The starting design is a 65-residue minibinder that lays its first helix across a β-sheet of the MATH domain from the Arabidopsis thaliana MATH and coiled-coil domain-containing protein At3g58370.

Target sequence: DNKFTWVIKNFSTLQYDKIYSDPFVIGGCKWHLLAYPKGNKFNNSLSLYLVVDDARALPCGWRRYAQFSLTIINQLTDKLSQRGEKQNWFNQRNLGSGFTSMIPLPNLHAKNAGYLVNGEVKIVVEI

Starting binder: MKFKDYSEEEQKEISEKRLDIQMLRIQAADSALNIKRLAKSGKPEDLKIAAEKLAKIIEEIKKYQ

In silico complex, binder last:
Amino acid sequence: DNKFTWVIKNFSTLQYDKIYSDPFVIGGCKWHLLAYPKGNKFNNSLSLYLVVDDARALPCGWRRYAQFSLTIINQLTDKLSQRGEKQNWFNQRNLGSGFTSMIPLPNLHAKNAGYLVNGEVKIVVEI
Amino acid sequence: MKFKDYSEEEQKEISEKRLDIQMLRIQAADSALNIKRLAKSGKPEDLKIAAEKLAKIIEEIKKYQ
């Protein structure tokens, strides 16, 4: 399977600057997702990244090519889902790749907009 | 001292710091691309704001040295 779905529960009440998904395996590679649910001092957007999991266990000189997409699912109207595509050579000095501004936080939190439903945000990675 | 010689807790801290720096570098690269776009077809006000933002991102990266 080439998809992983991350459901972030209680999104509106998160206290953390960064959150991580559980690890998952796609294409024989172990990954996790990293989110900045409150943005940072330079943006007011949800940031989302694909990260190589447990890179410490990989052989010296490793590298991995991946073409991937990250999607914030609109749970009411699928065609409004926010999707970004990227390709990257991952290595020990380049562990993650993704999008600084997947969606502005005001848009994500907007009532009945479809991204935040029952306190949950749904993210899909395809590799 | 090599990464593998640190304790498990120290290795986690080092790895988190590396990711923070890398994420800031991605943000700086995005800001630089936005500046390039604005320099060609944007308003001078917007270009100035974008340049100031990039400078601040670079200052944040320097704090990790």

On that helix, L19, M23 and I26 cover a hydrophobic patch around the target's Y36, Y49 and V51, while the second helix rests against target loop residues K41 and F42. All structures and effects described here are computed predictions and may not reflect real binding. Each variant mutates the parent sequence, meaning the best binder so far.

## Variant 1: E60I

E60, on the binder's second helix, forms a salt bridge with target K41 and leans on F42. Grafting E60I onto the parent sequence slightly loosens its predicted grip. Isoleucine touches both target residues but cannot pair with the lysine's charge, which probably explains the small cost. E60 stays.

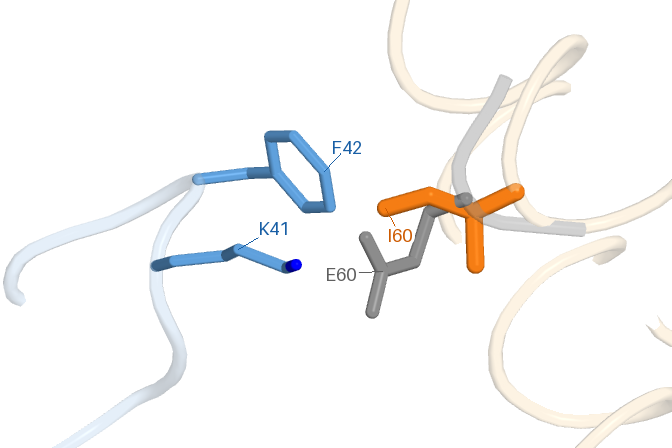
E60I beside target K41 and F42, with the old side chain gray, the new one orange and target residues blue. Each close-up shows one of several predicted models, with close polar atoms joined by dashes; the text counts only contacts that most of the models share.

## Variant 2: Q22N

The binder's Q22 lies against target N94 and G96, hydrogen bonding to N94 and the backbone of L95 and G96. The calculations indicate that Q22N favors complex formation. Asparagine keeps both backbone bonds while giving up the one to N94. Being a methylene shorter, it may hold the same backbone with less flexibility to lose. Q22N joins the parent sequence.

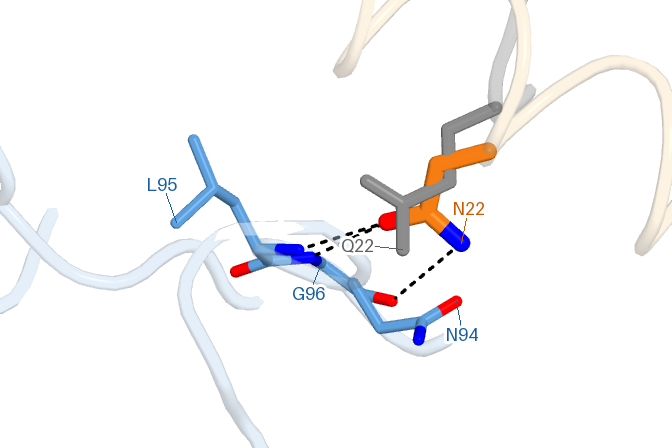
Q22N beside target N94, L95 and G96.

## Variant 3: F3Y and R18L

The binder's F3, in the N-terminal loop, rests on target R56, and its first-helix R18 sits against the like-charged target R93. The F3Y/R18L variant is predicted to associate about as readily as the parent sequence. Tyrosine adds a hydrogen bond to target Q92, while leucine removes the charge conflict but only grazes the surface. Packing lost elsewhere may offset these gains, and neither mutation is kept.

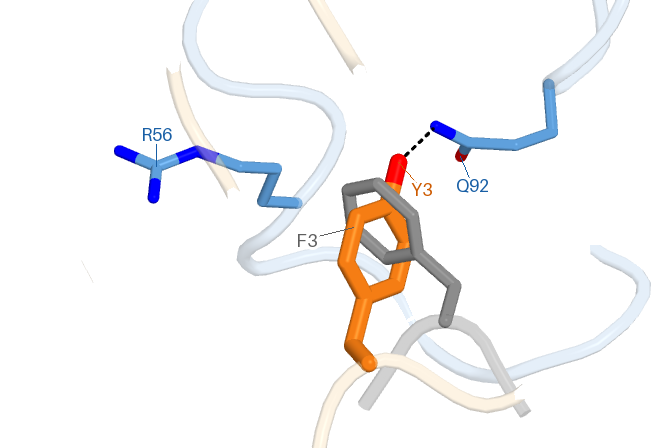
F3Y with target R56 and Q92.

## Variant 4: Q11W and R18W

On the first helix, Q11 touches target R56 and R18 touches target R93. Adding Q11W and R18W should make binding weaker, according to the model. The rings find target A55, R56 and Q92, but binder F3 and L19 lose contact with target R56 and L34, respectively. The added bulk may disturb the helix's seating, and the pair is dropped.

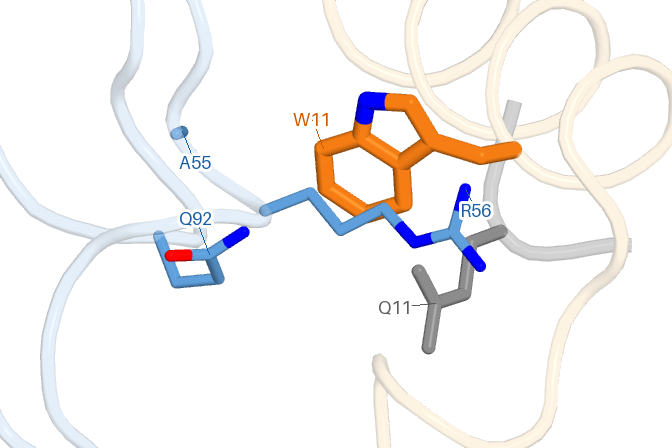
Q11W with target A55, R56 and Q92.

## Variant 5: N22Q and I57L

The binder's N22 holds the target backbone at L95 and G96, and its second-helix I57 lies against target F42. Introduced together, N22Q and I57L compromise predicted affinity. Both replacements retain those contacts, so the structure explains little. Variant 2 suggests that restoring glutamine contributes, leaving leucine's share unknown. Neither is retained.

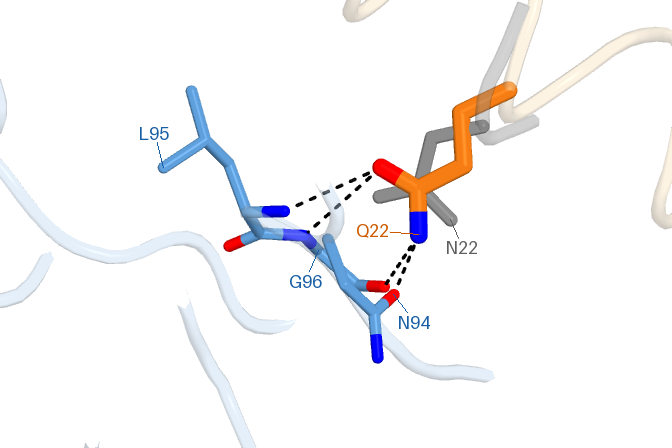
N22Q against target N94, L95 and G96.

## Variant 6: I57M

Here I57, which presses on target F42, changes alone. Placing I57M in the parent sequence loosens its modelled grip. Methionine still reaches the ring, but binder N22 loses its bonds to the target backbone. Perhaps the branched isoleucine helps position both helices better than a flexible chain can. I57 remains.

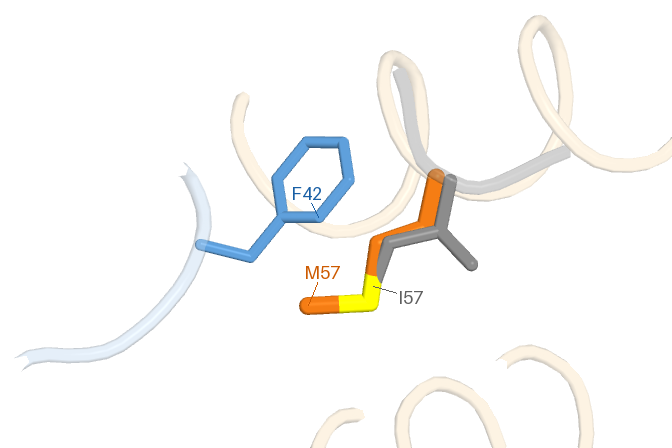
I57M next to target F42.

## Variant 7: E16I and R18W

In the current parent sequence, first-helix E16 has no steady partner, while R18 lies against target R93. The calculations find E16I with R18W roughly neutral toward complex formation. Isoleucine also finds no partner, and tryptophan covers target Q92 and R93. That gain may be cancelled as binder N22 trades its usual backbone bonds for one to target R93. The parent sequence stands.

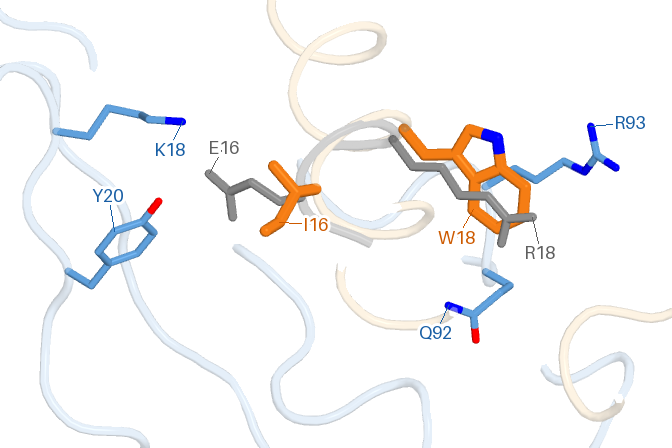
E16I and R18W with target K18, Y20, Q92 and R93.

## Variant 8: L19F and N22Q

The binder's L19 nestles against target L34 and V51, one helical turn from where N22 meets the target backbone. The L19F/N22Q variant is predicted to associate far less readily. Phenylalanine additionally reaches target L95, glutamine shifts toward target Q92 and R93, and binder F3 and Q11 leave target R56. The larger ring plausibly displaces the helix, though its effect is not isolated. Both mutations are discarded.

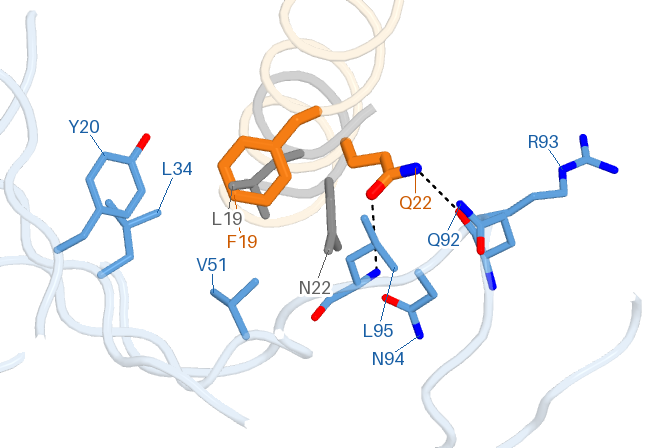
L19F and N22Q among target residues including L34, V51, Q92 and L95.

## Variant 9: D20E and I26F

Midway along the first helix, D20 pairs with target K18, and I26 contacts target Y49 and S97. Adding D20E and I26F is expected to weaken binding. The salt bridge survives and the ring gains target G96, but binder L19 and N22 lose packing against target L34 and N94, respectively. The larger side chains may push their neighbors out of place, and neither is kept.

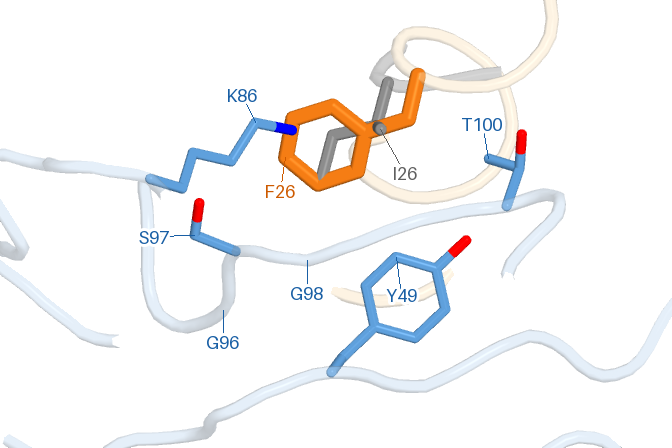
I26F with target residues including Y49, G96 and S97.

## Variant 10: N22L and M23I

Beside the backbone-bonding N22, the binder's M23 spans target L34, Y36, Y49 and G96. With N22L and M23I introduced, predicted affinity is about conserved. Leucine lies along target N94 through G96 without hydrogen bonds, and isoleucine keeps all of methionine's partners except G96. Nonpolar packing may substitute for the polar bonds in this pairing, which is not carried forward.

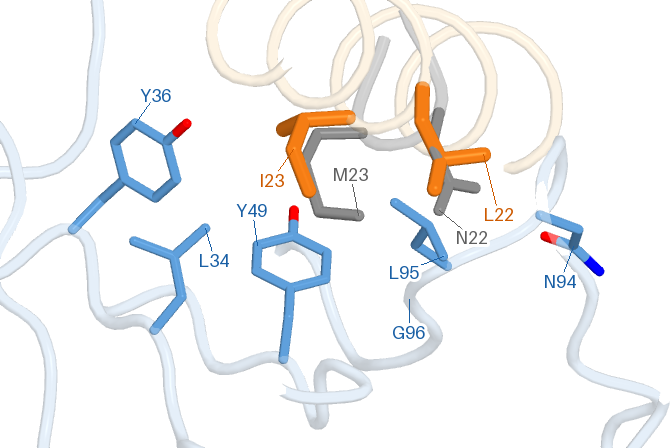
N22L and M23I with target L34, Y36, Y49 and N94 through G96.

## Variant 11: Q27E and K56R

The binder's Q27 hydrogen bonds to target N40 and touches F42 and T100, while its second-helix K56 just brushes target F42. Grafting on Q27E and K56R improves the predicted grip. Glutamate adds a hydrogen bond to target N43, and arginine lies against target F42 and bonds to the backbone of K41. Clasping this loop from both helices probably helps, although either mutation could dominate. Both enter the parent sequence.

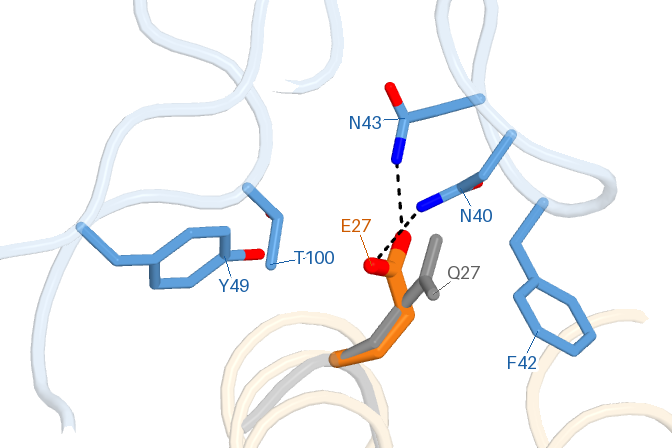
Q27E with target N40, F42, N43, Y49 and T100.

## Variant 12: L19Y

The binder's L19, seated on target L34 and V51, now changes alone. The calculations indicate that L19Y strongly disfavors complex formation. No reliable bound structure emerges, so there are no new contacts to read. Together with variant 8, this suggests that the site has too little room for an aromatic ring. Leucine stays.

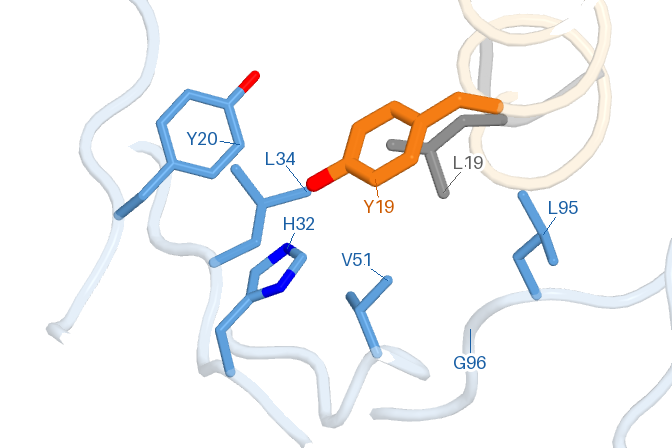
L19Y with target residues including L34, V51 and L95.

## Variant 13: Q11R and N22L

The binder's Q11 rests on target R56, and its N22 bonds to the target backbone. The Q11R/N22L variant is predicted to associate far less readily. Arginine finds no steady partner, leucine keeps only packing, and binder E8 loses a salt bridge to target R56. Since N22L is tolerated in variant 10, repulsion between the new arginine and target R56 is a reasonable suspect, but the backgrounds differ. Neither mutation is adopted.

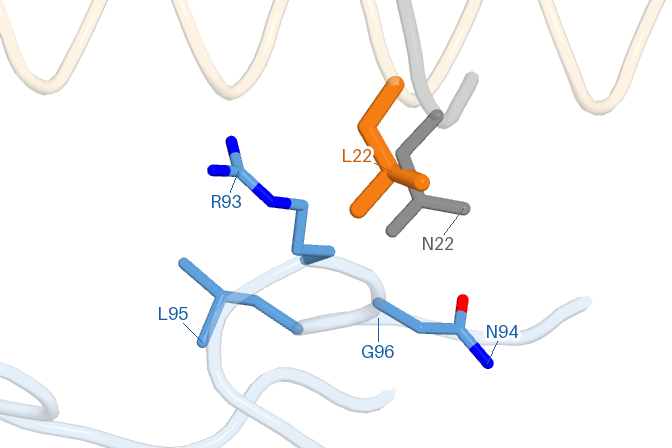
N22L alongside target R93 through G96.

## Variant 14: E8Q and D20Q

The first-helix acids E8 and D20 form salt bridges with target R56 and K18, respectively. Adding E8Q and D20Q should leave predicted binding little changed. Binder Q8 makes a backbone hydrogen bond with target R56, and Q20 bonds to target Y36, perhaps compensating for the lost charge pairs. The parent sequence keeps both acids.

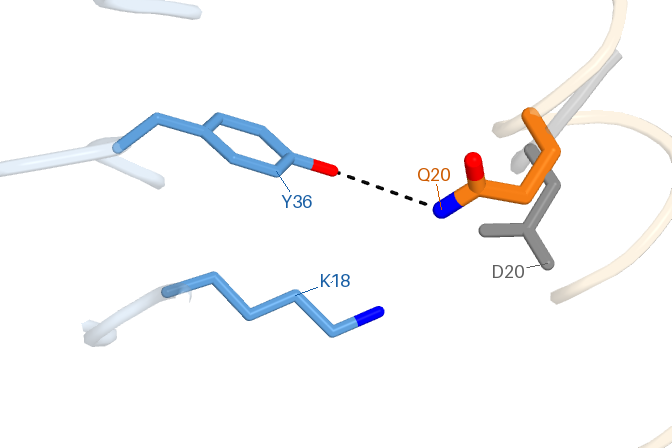
D20Q with target K18 and Y36.

## Variant 15: M1K and S15I

The binder's terminal M1 makes no lasting contact, and its first-helix S15 only skims target R56, Q92 and L95. Introduced together, M1K and S15I improve predicted affinity. Lysine remains unengaged, while isoleucine settles against target A55 and R56. Filling that loosely packed edge is the likelier explanation, though the mutations are not tested separately. Both are kept.

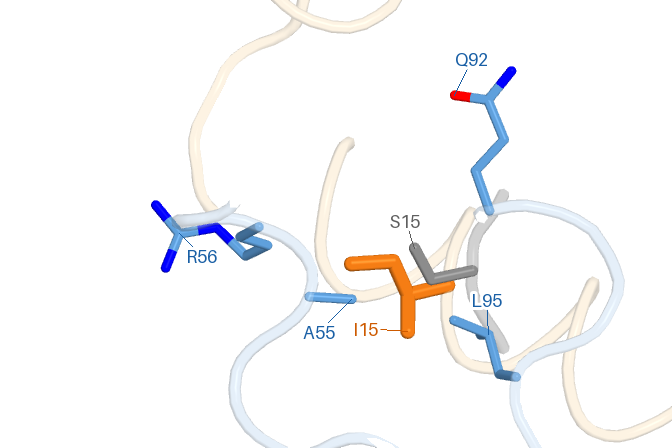
S15I with target A55, R56, Q92 and L95.

## What the target asks of a binder

The best design combines M1K, S15I, Q22N, Q27E and K56R. It is predicted to bind far better than the start, with a confidently modelled interface.

Final binder: KKFKDYSEEEQKEIIEKRLDINMLRIEAADSALNIKRLAKSGKPEDLKIAAEKLARIIEEIKKYQ

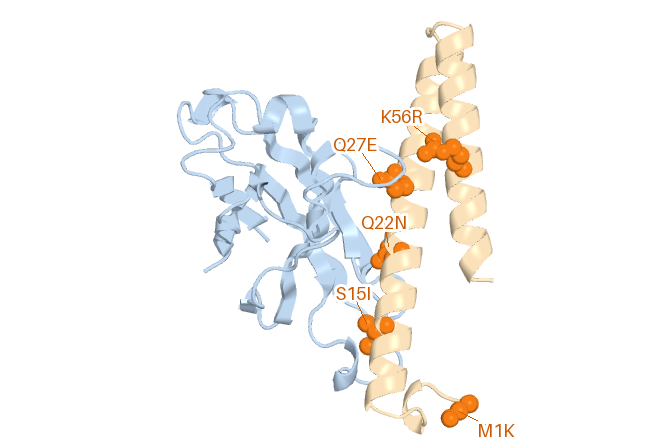
The final complex, with the target pale blue, the binder pale orange and side chains that differ from the start as orange spheres.

The predictions favor nonaromatic hydrophobic side chains at binder positions 19, 23 and 26, covering target L34, Y36, Y49 and V51. At position 22, asparagine suits the target's L95 and G96 backbone better than glutamine does. Around the target loop from N40 to N43, they favor the binder's E27 and R56 together for hydrogen bonding, I57 against target F42, and E60 opposite target K41. Isoleucine at position 15, tested only with K1, appears to extend the packing to target A55 and R56.

The clearest thing to avoid is an aromatic ring at position 19. Methionine at 57 is also disfavored, as are the combinations that put tryptophan or arginine at 11 or phenylalanine at 26. The salt bridges from positions 8 and 20 look replaceable, and extra contacts seem to help little when they unseat neighboring residues.